Scientist: The target is a DUF3862 domain-containing protein from Cohnella nanjingensis: MVLLTACGSSKGEDAKPSASASVQASQPAGDKDGVTITKEEYGKIESGMTYKEIIEIVGGEGDVLSEAGKKGDKNYASVVMYKGKGGVGASASFVFLNDELQTKSQLGLE

The starting design is an 89-residue minibinder: QFKSFIFSLSNKGNFEIELRITSYEGAKNIITAIKKQFEVQGLGELSEELEEIFEEAKEAVEEGDERKLERLLRRLMRELEREVERILQ

How does it sit?

Colleague: The binder's second strand pairs backbone to backbone with the target's edge from Gln102 to Gly108. Its first helix lies across the target's sheet, with Ile30 against Leu97, Ala33 against Val95, and Gln37 and Gln41 hydrogen-bonding to Ser93. These structures and every change in binding are computed, not measured.

Scientist: What do Glu25Leu and Ala33Arg do?

Colleague: They are predicted to diminish binding sharply. The binder's Ala33 rested on the target's Val95, whereas arginine reaches to Gln102 and Thr103. Leu25 makes no lasting contact, and Gly26 and Asn29 lose their hydrogen bonds to the target's Asn75. The long arginine may displace the helix.

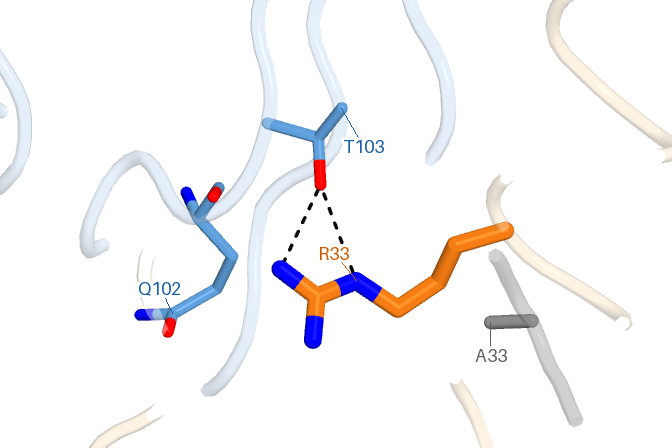
Ala33Arg by the target's Gln102 and Thr103, with the old binder overlaid on the new pose; old side chains are gray, new ones orange and target residues blue. Each close-up shows one of several predicted models, with close polar atoms joined by dashes; some don't hold up in repeat predictions, and the text doesn't count them.

Scientist: And Phe5Arg with Val40Leu?

Colleague: This variant is predicted to bind more tightly and becomes the baseline. Position 5 stays off the interface. Leu40 keeps valine's contact with the target's Leu65 but not Met81, and the binder's Gln41 gains a hydrogen bond to Ser91. Leucine may suit that greasy patch, though neither swap is isolated.

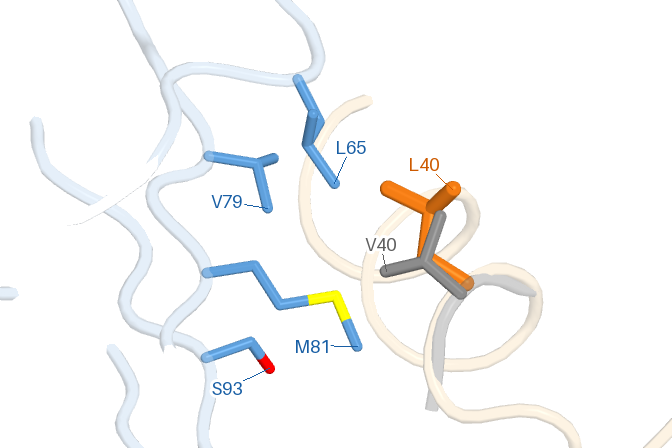
Val40Leu with the target's Leu65, Val79, Met81 and Ser93.

Scientist: What about Ile30Val and Leu43Glu?

Colleague: The modelled interface deteriorates badly. Val30 still touches the target's Leu97 and Gln102 and adds Val95, while neither residue at 43 makes steady contact. Elsewhere, the binder loses Glu25's salt bridge to Lys74 and the backbone bonds from Glu16 to Ser105 and Thr22 to Gln102. The swapped residues' contacts don't explain this.

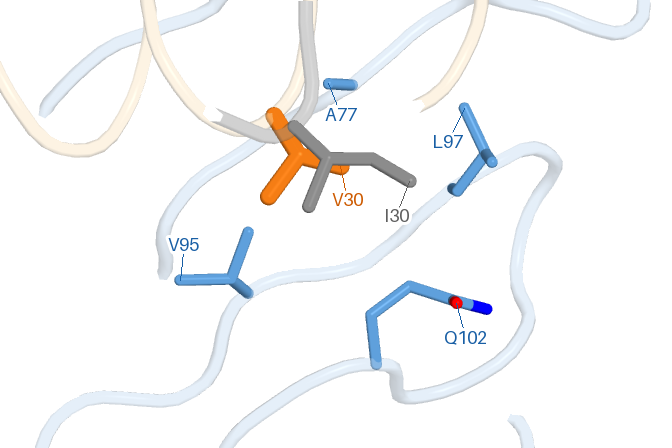
Ile30Val with the target's Val95, Leu97 and Gln102.

Scientist: Suppose we combine Glu18Asp, Ala33Leu, Lys36Leu and Gln37Asn?

Colleague: That is predicted to bind far worse. Asp18 preserves the strand pairing, and Leu33 touches more of the target's sheet, but Leu36 nearly loses Ser66. Asn37 keeps a bond to Ser93's side chain while losing its backbone, along with Val95 and Ser105. A shorter amide may lack the reach.

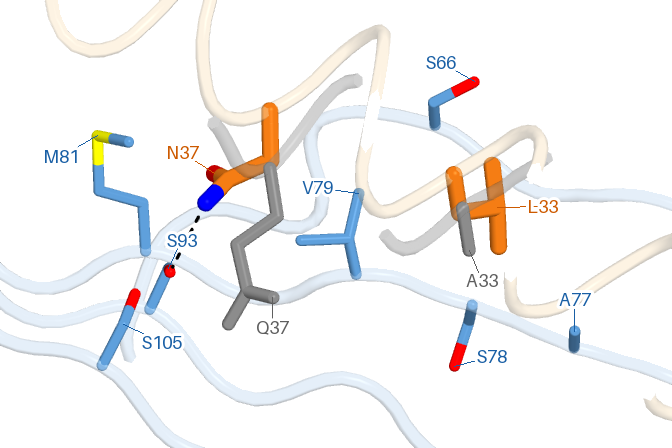
Gln37Asn and Ala33Leu near the target's Ser66, Val79 and Ser93.

Scientist: How do Ser8Thr and Thr32Leu fare?

Colleague: They are predicted to destabilize the complex considerably. Position 8 has no steady target contact. The binder's Thr32 sat against Ala68, while leucine only grazes Ser66 and Val79, perhaps fitting less well. The salt bridge to the target's Lys74 also goes.

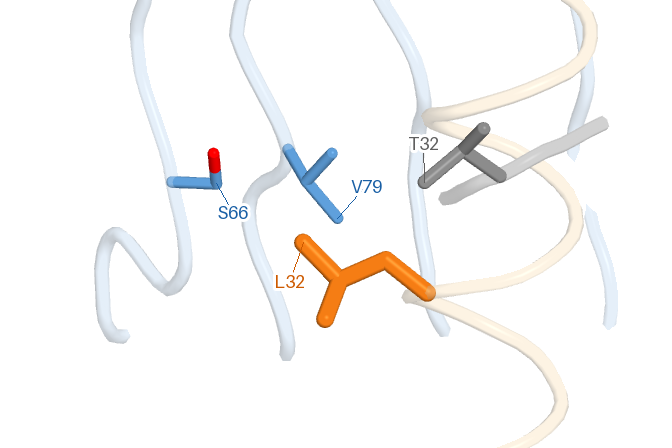
Thr32Leu near the target's Ser66 and Val79, with the old binder overlaid on the new pose.

Scientist: What of Phe15Tyr, Arg20Lys, Ile21Ala and Asn29Asp?

Colleague: Predicted binding is much weaker. Tyr15 and Lys20 retain their partners, the target's Leu107 and Gln102, and Ala21 gives up only a glancing contact. Asp29, however, trades Ala68 and a hydrogen bond to Asn75's backbone for Val79. Aspartate lacks asparagine's side-chain donor, which may contribute.

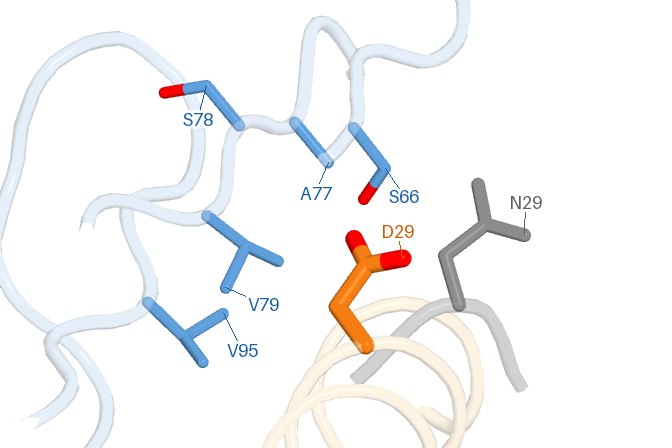
Asn29Asp near the target's Ser66, Ala77 and Val79.

Scientist: And Gly13Pro, Ile17Glu, Glu18Ile and Leu43Glu?

Colleague: The variant is predicted to bind far worse, and cannot be placed reliably on the target. Previously, the binder's Gly13 bonded through its backbone to Lys39 and Gln106, Ile17 lay against Thr103 and Ser105, and Glu18 paired with Lys104. Proline could distort the turn, and Glu17 could bury a charge.

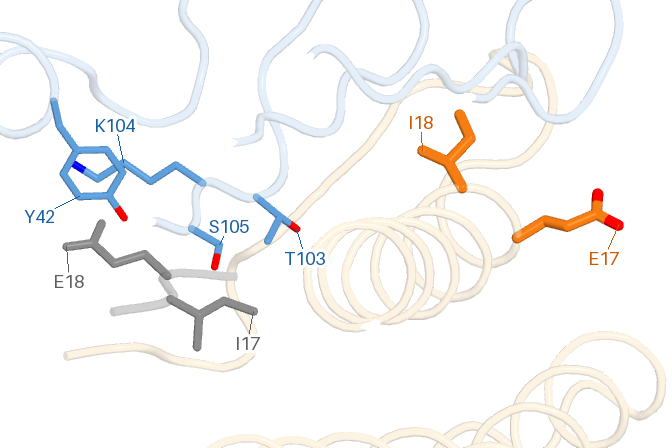
Glu18Ile and Ile17Glu by the target's Thr103, Lys104 and Ser105, with the variant overlaid on the earlier pose.

Scientist: What happens with Lys12Arg and Leu46Ile?

Colleague: The modelled interface improves, so both swaps join the baseline. Neither loop position steadily touches the target before or after, and the binder's Gln41 stops leaning on Ser93. The contacts leave the gain unexplained.

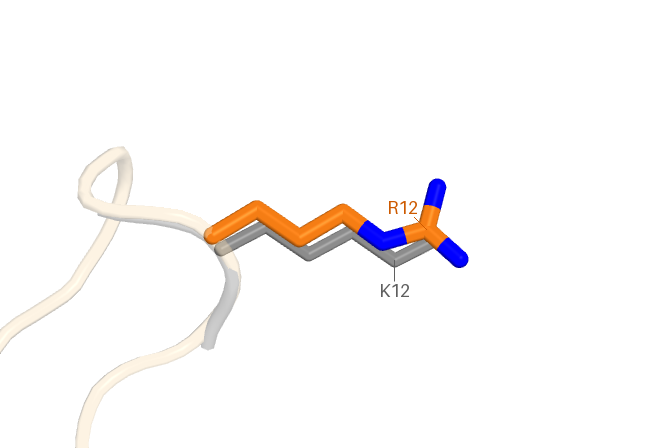
Lys12Arg, with no target residue close enough to draw.

Scientist: How about Phe15Val, Thr22Asp, Gln37Arg and Leu40Gln?

Colleague: Together they are predicted to diminish binding greatly. Val15 no longer covers the target's Leu107, Asp22 drops threonine's bonds to Gln102, and polar Gln40 scarcely reaches Leu65, where leucine met both Leu65 and Met81. Arg37 bonds to Ser93 and Ser105 but leaves Val95 and Thr103. Lost hydrophobic packing is a plausible cause.

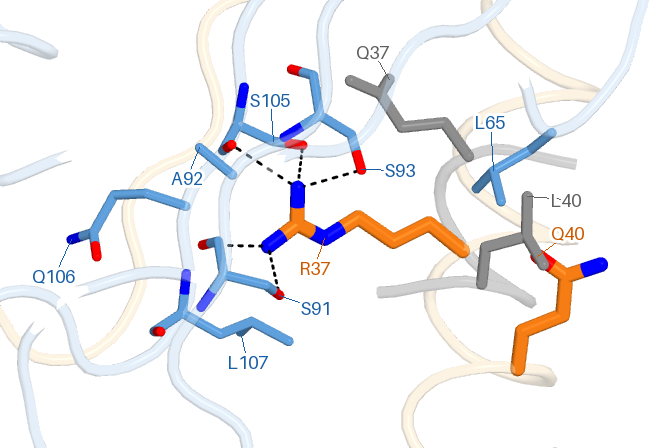
Gln37Arg and Leu40Gln near the target's Leu65, Ser93 and Ser105.

Scientist: And Ser8Thr with Asn14Gly?

Colleague: This pair is predicted to bind much more weakly. Thr8 stays clear of the target. Gly14 keeps the pairing with Gly108 and adds a bond to Gln106, but the binder's Gly13 lets go of Lys39 and Gln106. Consecutive glycines may make the turn too flexible.

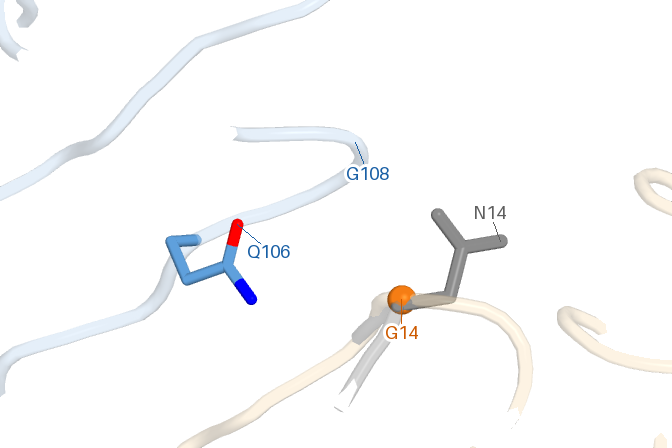
Asn14Gly with the target's Gln106 and Gly108.

Scientist: What do Arg20Tyr and Gln37Glu do?

Colleague: They are predicted to destabilize the complex markedly. Tyr20 stays paired with the target's Gln102 and also touches Ser47. Glu37 bonds to Ser105 but loses glutamine's bonds to Ser93 and its packing on Val95 and Thr103. A carboxylate cannot donate to a backbone carbonyl, and may be costly to bury.

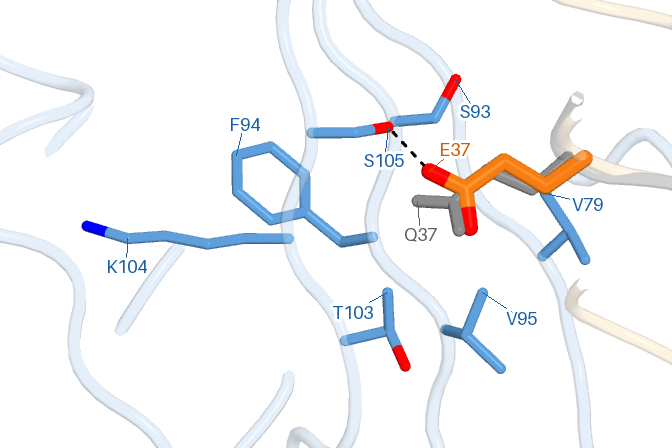
Gln37Glu among the target's Ser93, Val95, Thr103 and Ser105.

Scientist: What about Arg20Lys and Thr32Met?

Colleague: The modelled interface deteriorates substantially, and the binder shifts. Lys20 keeps its backbone pairing, but Met32 leaves the target's Ala68 for Ser66 and Val79, and the Lys74 salt bridge breaks. As with leucine, a larger residue at 32 may push the helix out of position.

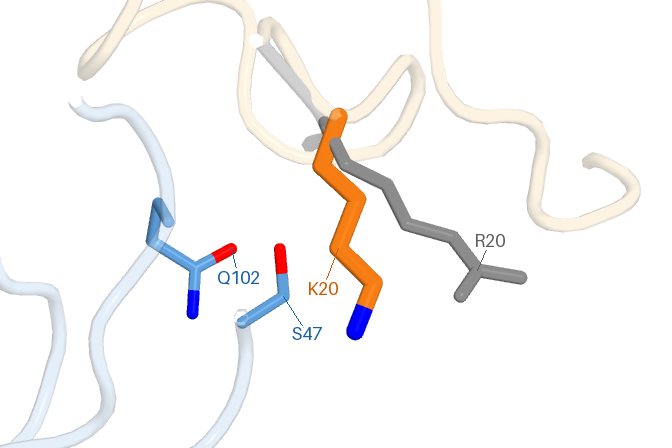
Arg20Lys with the target's Ser47 and Gln102.

Scientist: And Ser8Thr, Glu18Thr, Ile30Val and Glu52Arg?

Colleague: These are predicted to boost binding and are carried into the baseline. Thr18 holds the target's Lys104 as glutamate did, Val30 keeps Leu97 and Gln102, and positions 8 and 52 remain off the interface. The binder's Glu16 gains a salt bridge to Lys39. Threonine's preference for strands may help. Thr8 and Val30 are evidently tolerated here, suggesting their earlier partners were the trouble.

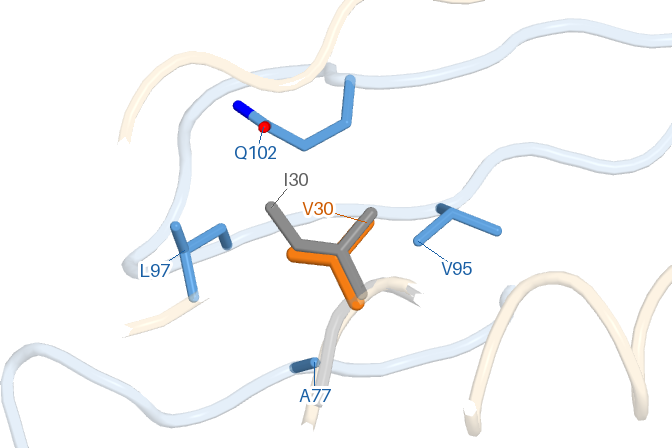
Ile30Val beside the target's Ala77, Val95, Leu97 and Gln102.

Scientist: How do Ile6Thr and Lys28Arg fare?

Colleague: They are predicted to bind far worse. Neither position has a steady target contact, though the binder's Leu43 loses its hold on Leu107 while Ile34 gains Thr103. The contacts offer little explanation.

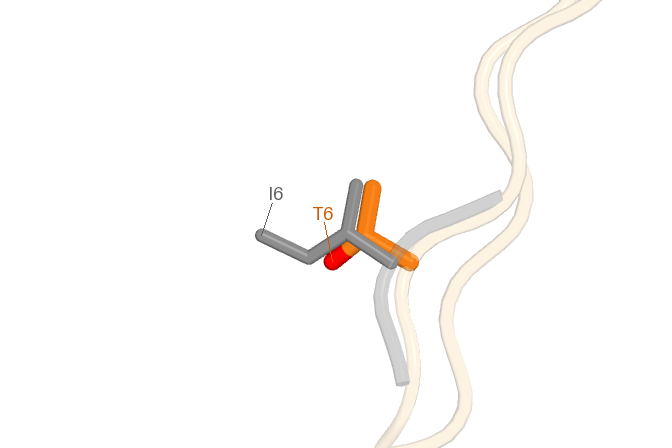
Ile6Thr, with no target residue near enough to show.

Scientist: What of Arg20Met, Glu25Arg, Leu40Val and Gln41Phe?

Colleague: Predicted binding falls steeply. Met20 touches more of the target, and Val40 retains Leu65 and Met81. But Arg25 forfeits the salt bridge to Lys74, and Phe41 replaces hydrogen bonds to Ser91, Ser93 and Ser105 with packing alone. The added contact apparently cannot repay those polar losses.

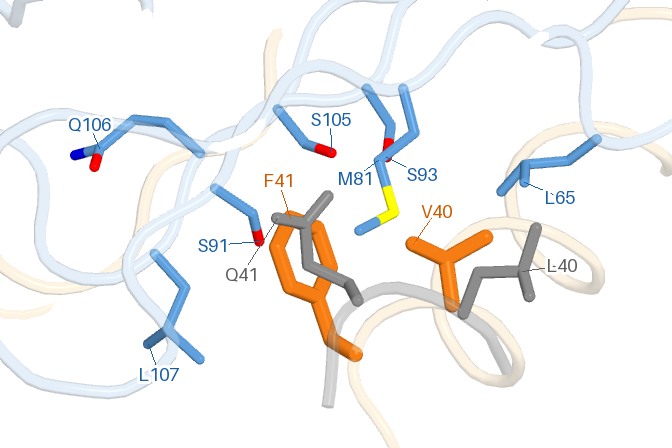
Gln41Phe and Leu40Val near the target's Leu65, Met81, Ser91, Ser93 and Ser105.

Scientist: And Glu16Ala, Ile17Glu, Thr18Ile and Leu43Glu?

Colleague: This variant is predicted to bind far more weakly, with no dependable placement. Ala16 cannot form the salt bridge to the target's Lys39, and Ile18 replaces the threonine beside Lys104. Glutamates take over from hydrophobic residues that lay on Thr103, Ser105 and Leu107, which could loosen the interface.

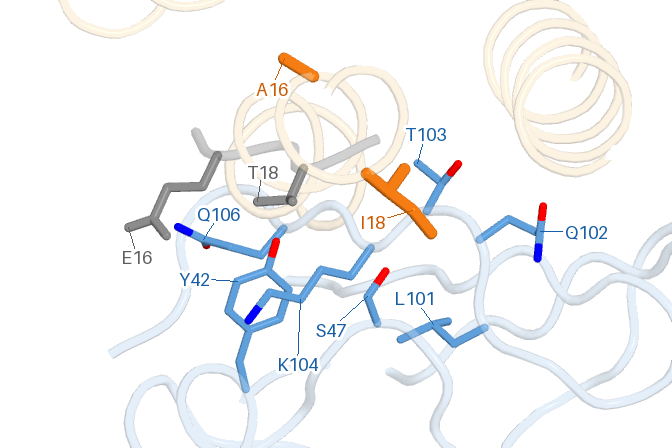
Glu16Ala and Thr18Ile near the target's Tyr42, Lys104 and Gln106, with the variant overlaid on the earlier pose.

Scientist: Which design comes out best?

Colleague: The one carrying Phe5Arg, Ser8Thr, Lys12Arg, Glu18Thr, Ile30Val, Val40Leu, Leu46Ile and Glu52Arg. It is predicted to bind far better than the start, with a confidently modelled interface: QFKSRIFTLSNRGNFEITLRITSYEGAKNVITAIKKQFELQGLGEISEELERIFEEAKEAVEEGDERKLERLLRRLMRELEREVERILQ

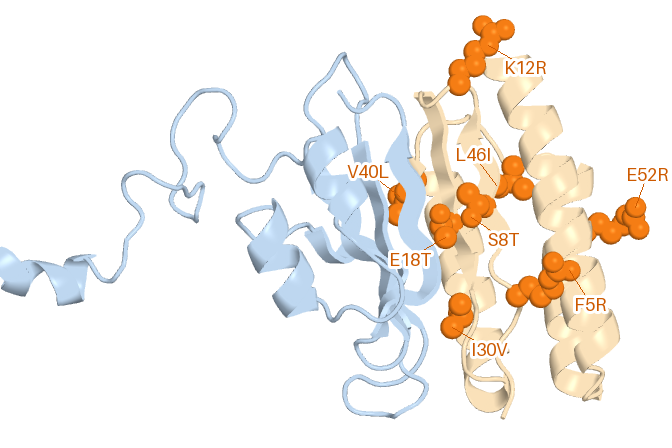
The final complex, with the target pale blue, the binder pale orange and side chains differing from the start as orange spheres.

Scientist: So what does this target want?

Colleague: The predictions favor a strand paired along the target's Gln102 to Gly108, with hydrophobic Phe15 and Ile17, and Thr22 just beyond it bonding to Gln102. On the helix, they favor compact residues at 32 and 33, aliphatic ones at 30 and 40, Asn29 reaching Asn75, and glutamines at 37 and 41 for the target's serines. The binder's Glu16 and Glu25 complement Lys39 and Lys74.

They disfavor bulk at 32 and 33, acids at 17, 29, 37 and 43, and proline at 13 or glycine at 14. Since every variant combines swaps, these preferences remain inferences.